The target is a probable Brix domain-containing ribosomal biogenesis protein from Thermoprotei, and the chain shown may be only one domain of it. Brix-domain proteins take part in ribosome assembly. The binder is a nanobody. The structures and binding effects described here come from a structural model; they are likely, but no experiment has checked them.

Target sequence: MVKKKIIVTTSHRPSPRTRTFVKELSSVLPFSVKINRGKKTLTDLLIDALTINANRLIVVHERKGNPSALKVYVVEGKKLKEYVTFNLAGVALWRELTNVSKVYNPESIAVEFHEEELAVLVEKITFSFNAKILYDENLKREFDVIVSLKPRNKTVLLLFINPSINKIVGPILKIKEVKGNNI
Starting nanobody: QVQLQESGGGLVQAGGSLRLSCAASGRTFSDYDMGWFRQAPGKEREFVATVLADDGITVYADFVKGRFTLSRDNAKNMVYLQMNSLKPEDTAVYYCGAQHIDNFGYREEDFDYWGQGTQVTVSS

A model of the two together, with the target as the first chain:
Amino acid sequence: MVKKKIIVTTSHRPSPRTRTFVKELSSVLPFSVKINRGKKTLTDLLIDALTINANRLIVVHERKGNPSALKVYVVEGKKLKEYVTFNLAGVALWRELTNVSKVYNPESIAVEFHEEELAVLVEKITFSFNAKILYDENLKREFDVIVSLKPRNKTVLLLFINPSINKIVGPILKIKEVKGNNI
Amino acid sequence: QVQLQESGGGLVQAGGSLRLSCAASGRTFSDYDMGWFRQAPGKEREFVATVLADDGITVYADFVKGRFTLSRDNAKNMVYLQMNSLKPEDTAVYYCGAQHIDNFGYREEDFDYWGQGTQVTVSS
């Protein structure tokens, strides 16, 4: 079965912090490719997606030099379709954390589902990352990366975990809002 | 309102250790991520470390990573900064700060409440 790829890129003229975040995010998403935005338009990025057989395009936007949103597009036919925007209160970079590990070329990713009030968020993340939903916690070790969601008061903390050693392997995202269109 | 009081500063020789404490009072401690900043004379206040509420995830500035350990005790409304392998460059006033859990950032303006600071002096 041919695995579909994910392009991860930035808005134009990204800060160093945003470039590092994209590098760290792409390292935990199976079959993802980091592409430097440069002067590329969305049409240029669509061409890139068709060339490498990508079905998702994730564009990281920033505010005041910090990652502030993930805008996710679906590659459908020869068109890009907006799917969802994850608005972020902020991020913590993997390199800023301790007691962490790295994952190398992950091939599988699943999103934990424990809270019914997070069902829509779980669905949107799962589709955006070409992931599976993990309904049975006993199966988590079958995946290279687990996305863990921890609800806060008005935000949700998103973690990338290596389930074999229970360590964070990527950046942390604090999601404050999800805006999206159905497909 | 959250009120913060730092303690544990002092004079220490290079290579030595100190443990800073921050006592929080007022609003619910569990609604805040807690951090430490420092300010050397003539410099801007700079981020040292933060610990997230309830999960204990800690974030460190590069210049202290591996030498400092931040922890929190939600039962006692306390935050602790264990500072090991101290260098003269670590000499500063250290400030405890609180940031509501719905916010996220590592700049001075991203924190809502501050203590009065505690002096740390590292002699060569």

Residues are numbered sequentially along each chain, not by an antibody scheme. The site on the target combines a nonpolar strand (A89, G90, V91, A92), further nonpolar side chains at L157, L159 and I172, and basic residues at R17, R95, R152, K154 and K174. E96 is an acidic exception, and N153 and T98 add polar loop surface.

The starting nanobody meets this site mainly with CDR2 and CDR3. In CDR2, L52 packs against L157, I57 against L159 and I172, and V59 against A92 and E96. In CDR3, F104 covers the nonpolar strand, D102 hydrogen-bonds around N153 and K154, and I101 lies against R152 and N153. D33, in CDR1, forms a salt bridge with K174. This nanobody is the first reference. Each trial changes the current reference, which is replaced only when a variant is predicted to bind better.

Q: What is the predicted binding outcome of D55Q/I101Q?

A: A reduction, by prediction. D55 sits in CDR2 and only grazes the target's K150. I101, in CDR3, packs on R152 and N153, and its backbone hydrogen-bonds to K174. After the double substitution, the model places neither glutamine with confidence. Exchanging a nonpolar side chain for a polar one at 101 may weaken the packing there, but the two changes come together and cannot be separated. The reference stays as it was.

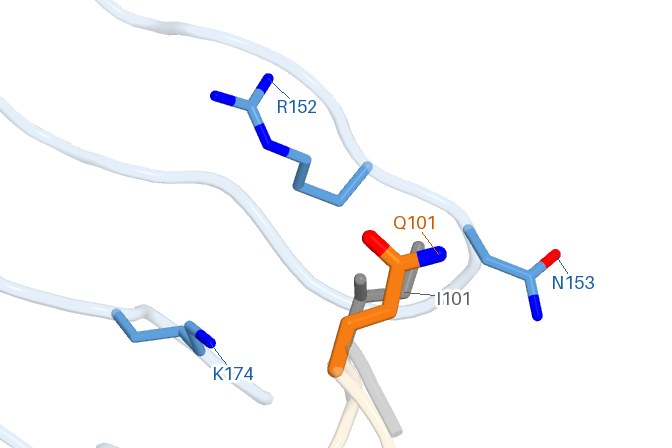
I101Q near target residues R152, N153 and K174, with the old side chain in gray, the new one in orange and the target's residues in blue. Here and below, any dashes link polar atoms that lie close in one sampled model; the description keeps to bonds found in a majority of the models.

Q: If E109G were the only difference from the reference, would predicted binding remain the same?

A: Yes, it would remain about the same. E109 lies in CDR3 but has no lasting contact with the target, and neither does the glycine. Small changes appear elsewhere: I57 also packs on I168, T58 hydrogen-bonds to T98, and I101 loses its packing on N153. The likely reason for the flat result is that this side chain takes no direct part in the interface. The substitution is not carried forward.

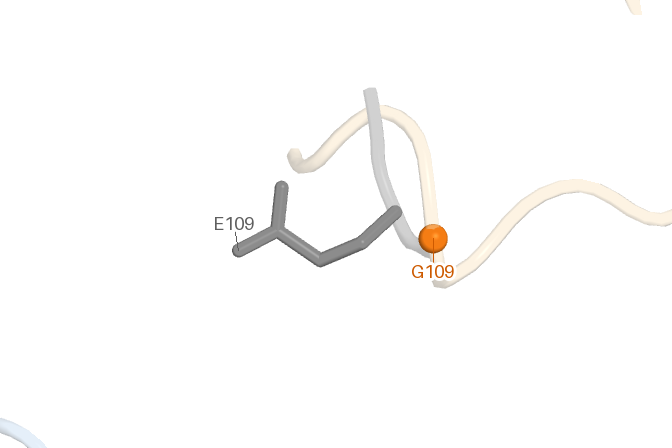
E109G, with no target residue close enough to be drawn.

Q: Describe the predicted binding consequence of the L52F variant.

A: Improvement. The predicted gain is large. Residue 52, in CDR2, packs on the target's L157 both before and after. Phenylalanine is larger and aromatic, so it probably offers this nonpolar spot more surface. Contacts also appear in CDR3: the backbone of I101 hydrogen-bonds to R152, and D102 hydrogen-bonds to T155, through both its side chain and its backbone. L52F is carried forward, and the variant becomes the new reference.

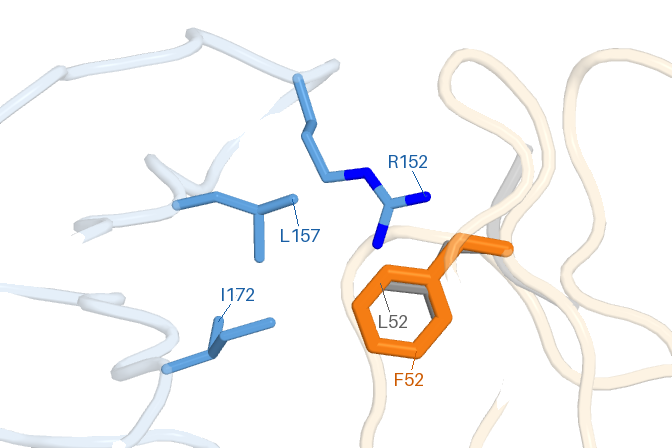
L52F near target residues R152, L157 and I172.

Q: What is the predicted binding outcome of D102N?

A: A reduction, and a large one by prediction. In the reference, D102 of CDR3 hydrogen-bonds to N153 and T155 and to the backbone of K154 and T155, while packing on all three residues. Asparagine keeps the packing on N153 and K154 and the hydrogen bond to K154's backbone, but loses T155 entirely. Y106 also loses its contacts with E96. Asparagine is nearly the same size as aspartate but carries no charge, so the loss of a negative charge beside K154 may matter. The reference is unchanged.

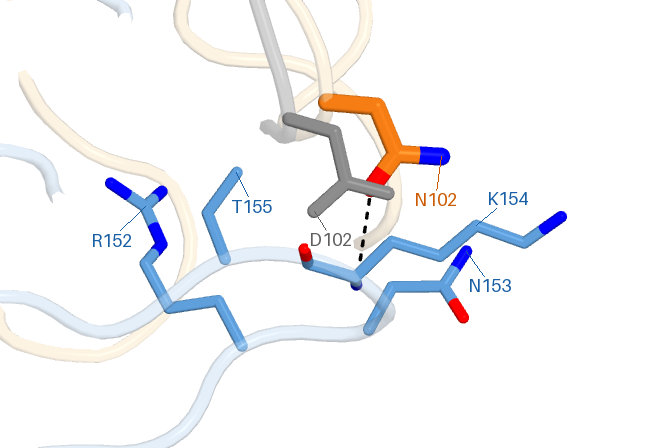
D102N near target residues R152, N153, K154 and T155.

Q: If F104Y were the only difference from the reference, would predicted binding remain the same?

A: No, it would decrease, and by a large margin. F104, in CDR3, packs on A89, G90, V91, A92 and K174. Tyrosine keeps most of that packing, though not the part on A92, and gains hydrogen bonds to R17 and to the backbone of V91. Those gains do not rescue the prediction. A plausible reason is that the added hydroxyl is a poor match for a largely nonpolar patch. The reference keeps F104.

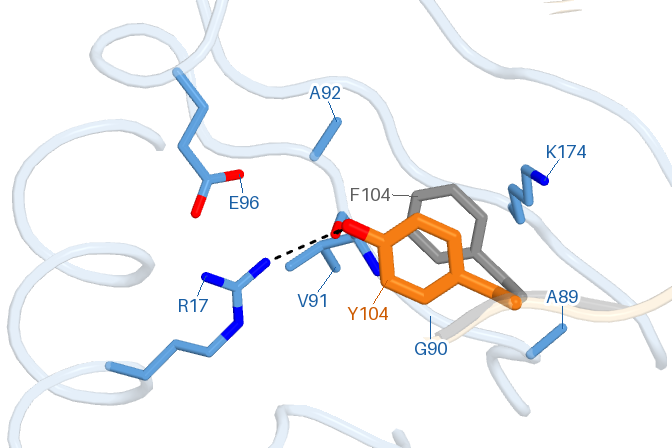
F104Y near target residues R17, A89, G90, V91, A92, E96 and K174.

Q: Describe the predicted binding consequence of the I101L/R107K variant.

A: Decline. The predicted loss is large. Both residues are in CDR3. L101 still packs on R152 but not on N153, and its backbone hydrogen bonds to R152 and K174 give way to one with T155. R107 sits close to the target's K64, and K107 merely brushes K64 and N66. D102 also loses its side-chain contacts with T155, and Y106 its hydrogen bond to E96. Lysine leaves a positive charge near K64, so no relief is expected there, but the pair does not show which change does the harm. The reference stands.

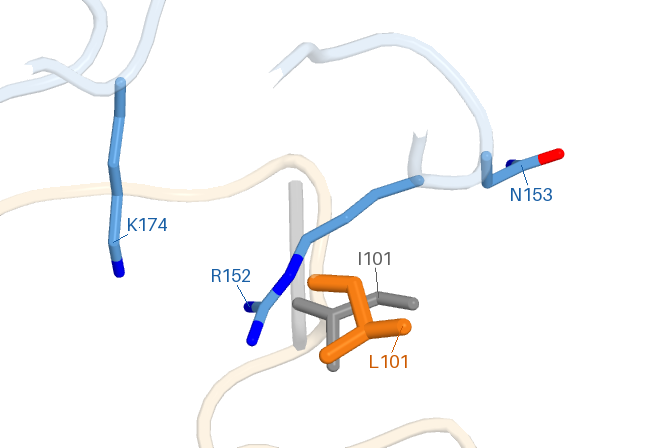
I101L near target residues R152, N153 and K174.

Q: What is the predicted binding outcome of T58W?

A: A reduction, again predicted to be large. T58, in CDR2, touches E96, L97 and T98 only lightly, and the much bulkier tryptophan touches the same three just as lightly. The contacts therefore do not explain the size of the drop. They show only that a large aromatic side chain finds no new partner here. The reference keeps T58.

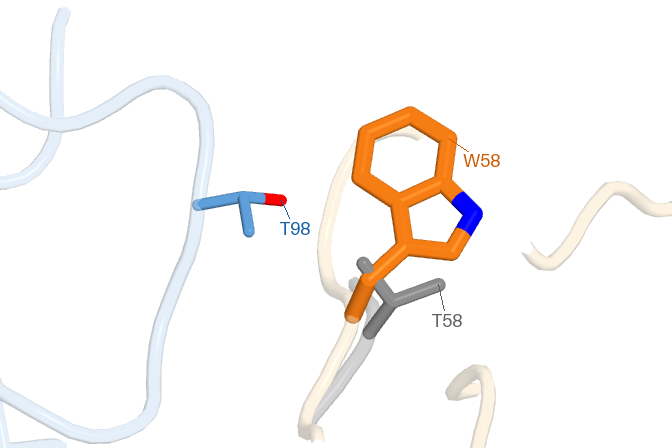
T58W near target residue T98.

Q: If I57L/I101E were the only differences from the reference, would predicted binding remain the same?

A: No, it would decrease sharply. I57, in CDR2, packs on the target's I172, while I101 packs on R152 and N153 and forms backbone hydrogen bonds to R152 and K174. The model finds no dependable position for either replacement. Glutamate might seem suited to the basic residues R152 and K174, yet no such pairing is seen with confidence. Which substitution costs more is unresolved. The reference is retained.

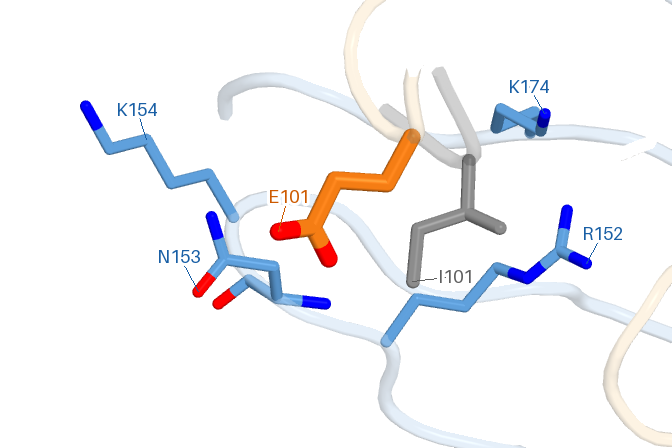
I101E laid onto the earlier design's pose, near target residues R152, N153, K154 and K174.

Q: Describe the predicted binding consequence of the D55I variant.

A: Decline. In the reference, D55 of CDR2 lies near K150 with only slight contact. Isoleucine turns to packing on L157, and the neighboring F52 gains packing on I172. Binding is still predicted to be worse, despite the extra nonpolar contact. The likely cost is a negative charge removed from the neighborhood of a lysine. D55 stays in the reference.

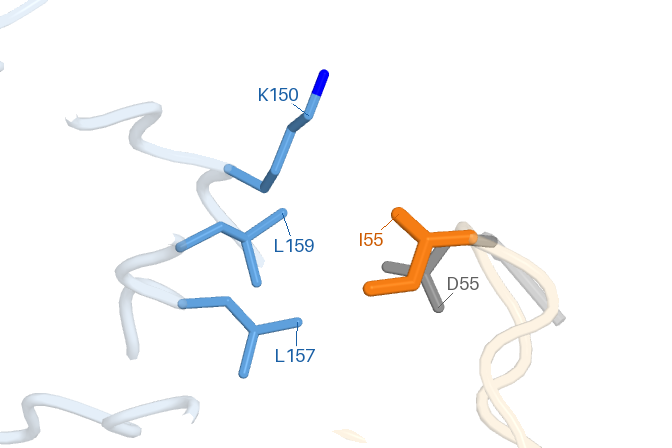
D55I near target residues K150, L157 and L159.

Q: What is the predicted binding outcome of I57T?

A: A reduction, and a large one in the model. This substitution tests position 57 alone. I57 packs on I172, whereas the threonine has no reliably modelled position. Threonine is also branched, but it is smaller and carries a polar hydroxyl, which probably suits a nonpolar neighbor less well. The reference keeps I57.

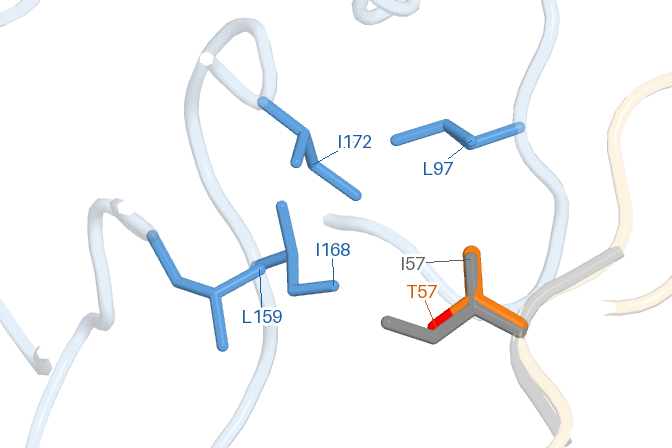
I57T laid onto the earlier design's pose, near target residues L97, L159, I168 and I172.

Q: If F104R were the only difference from the reference, would predicted binding remain the same?

A: No, it would decrease greatly. F104 packs across A89, G90, V91 and A92 and against K174. The model cannot settle the arginine, so none of that packing can be counted on. The probable problem is a positive charge placed on a nonpolar patch with a lysine alongside. The reference is unchanged.

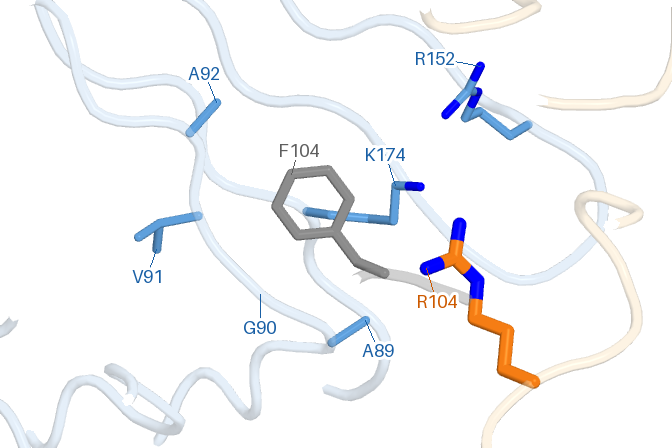
F104R laid onto the earlier design's pose, near target residues A89, G90, V91, A92, R152 and K174.

Q: Describe the predicted binding consequence of the D102W variant.

A: Decline. The predicted loss is large. D102 hydrogen-bonds to and packs among N153, K154 and T155. Tryptophan is placed without confidence, and that network is no longer seen. A big aromatic side chain has neither the small size nor the negative charge of aspartate, which probably makes it a poor substitute. The reference keeps D102.

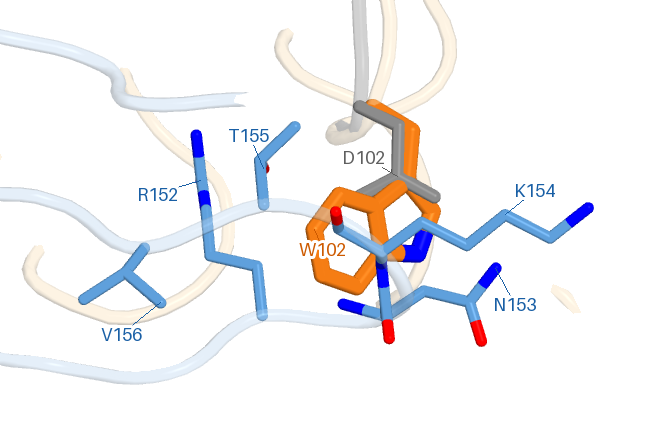
D102W laid onto the earlier design's pose, near target residues R152, N153, K154, T155 and V156.

Q: What is the predicted binding outcome of N103I/Y106M?

A: A reduction, by prediction. Both residues are in CDR3. The contact at 103 is a backbone hydrogen bond to K174, and it survives the change to isoleucine. At 106, methionine still packs on R17 and E96 but loses tyrosine's hydrogen bond to E96, since it has no hydroxyl. The backbone hydrogen bond from I101 to R152 also disappears. The lost hydroxyl may contribute, but N103I has not been tested apart from it. The reference holds.

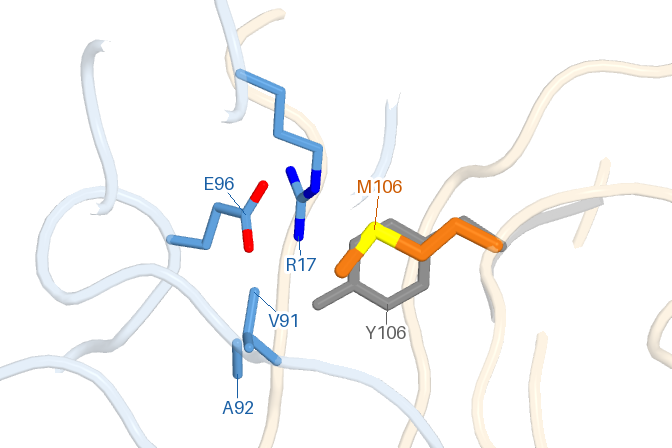
Y106M near target residues R17, V91, A92 and E96.

Q: If R107G were the only difference from the reference, would predicted binding remain the same?

A: No, it would increase. R107, in CDR3, places its positive charge close to the target's K64. Glycine makes no steady contact at all, and the backbone hydrogen bond from I101 to R152 is lost as well. The gain therefore does not come from a new contact; relief of repulsion between like charges is the likely reason. R107G joins L52F in the new reference.

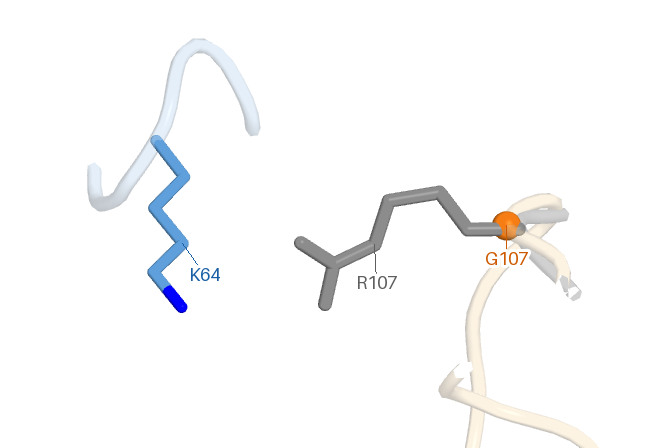
R107G near target residue K64.

Q: Describe the predicted binding consequence of the H100L/F104V variant.

A: Decline. The predicted loss is large. H100, in CDR3, just reaches N153, while F104 packs on A89, G90, V91, A92 and K174. Neither new side chain is positioned with confidence. Valine is nonpolar but much smaller than phenylalanine, so it may cover too little of the patch. H100L could also contribute, and the pair does not separate them. The reference is kept.

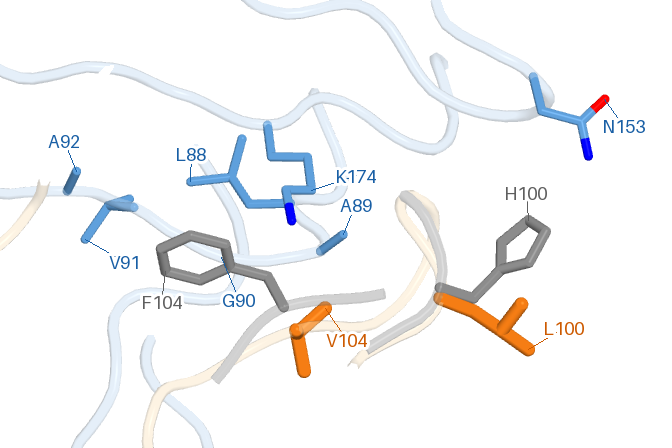
F104V and H100L near target residues L88, A89, G90, V91, A92, N153 and K174.

Q: What is the predicted binding outcome of A53W/F104L?

A: An improvement, by prediction. In CDR2, residue 53 touches R152 only lightly, as alanine or as tryptophan. In CDR3, L104 keeps its packing on G90, V91 and K174 but gives up A89 and A92. Elsewhere, V59 packs on A92, D62 forms a salt bridge with R95, and Y106 trades its contacts with E96 for a hydrogen bond to V91's backbone. Leucine keeps position 104 nonpolar, which fits the patch, but the gain belongs to the pair. Both substitutions enter the new reference, alongside L52F and R107G.

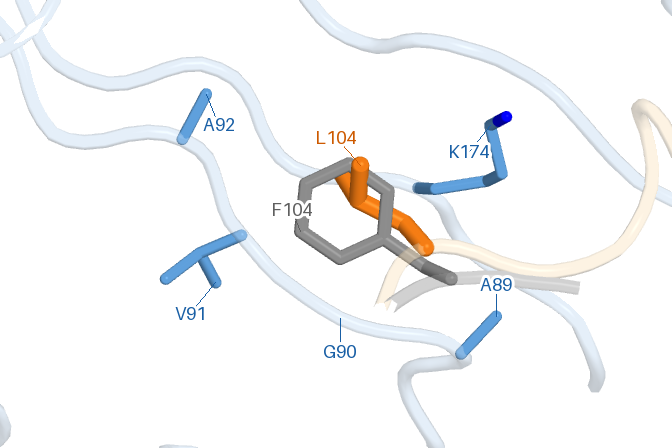
F104L near target residues A89, G90, V91, A92 and K174.

Q: If V59G/D102N were the only differences from the reference, would predicted binding remain the same?

A: No, it would decrease greatly. V59, in CDR2, packs on A92 and E96, and D102 holds its network with N153, K154 and T155. Neither replacement has a confident position. D102N alone is also predicted to be far worse in an earlier reference, so it probably contributes here. Glycine has no side chain to pack with, but the separate effect of V59G is unknown. The reference remains in place.

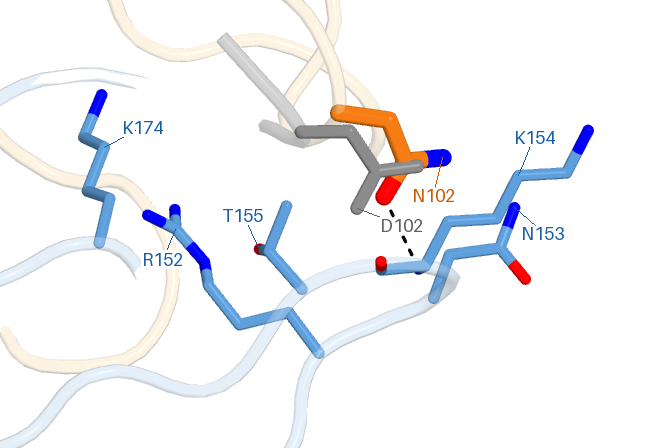
D102N near target residues R152, N153, K154, T155 and K174.

The best design overall carries L52F, A53W, F104L and R107G, and is predicted to bind far better than the starting nanobody.

Final nanobody: QVQLQESGGGLVQAGGSLRLSCAASGRTFSDYDMGWFRQAPGKEREFVATVFWDDGITVYADFVKGRFTLSRDNAKNMVYLQMNSLKPEDTAVYYCGAQHIDNLGYGEEDFDYWGQGTQVTVSS

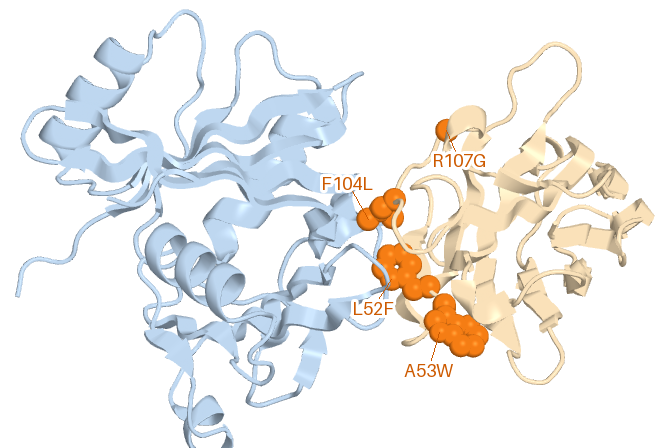
The whole final complex, with the target in pale blue, the binder in pale orange and the side chains that differ from the start as orange spheres.

Q: What does this target want from a binder?

A: The predictions favor nonpolar side chains in CDR2 facing L157, I168 and I172: phenylalanine at 52 and isoleucine at 57, where threonine alone fares far worse. V59 packs on A92 and E96 and seems worth keeping, though it was changed only alongside D102.

In CDR3, they favor a sizeable nonpolar side chain at 104 against G90 and V91. Tyrosine and arginine do badly there, as does valine when paired with H100L. Leucine does well, but only alongside A53W. Isoleucine is the best supported choice at 101, although every alternative was tested with a second change.

Acidic residues suit the basic parts of the site. D102 is the clearest case, since both asparagine and tryptophan are predicted to be far worse. D55 faces K150, and D33, D54 and D62 form modelled salt bridges with R152, K174 or R95, though those three were never varied.

The main things to avoid are a positive charge at 107 near K64, polar or charged groups on the nonpolar strand, and bulk at 58, where the predicted penalty is clear but its cause is not.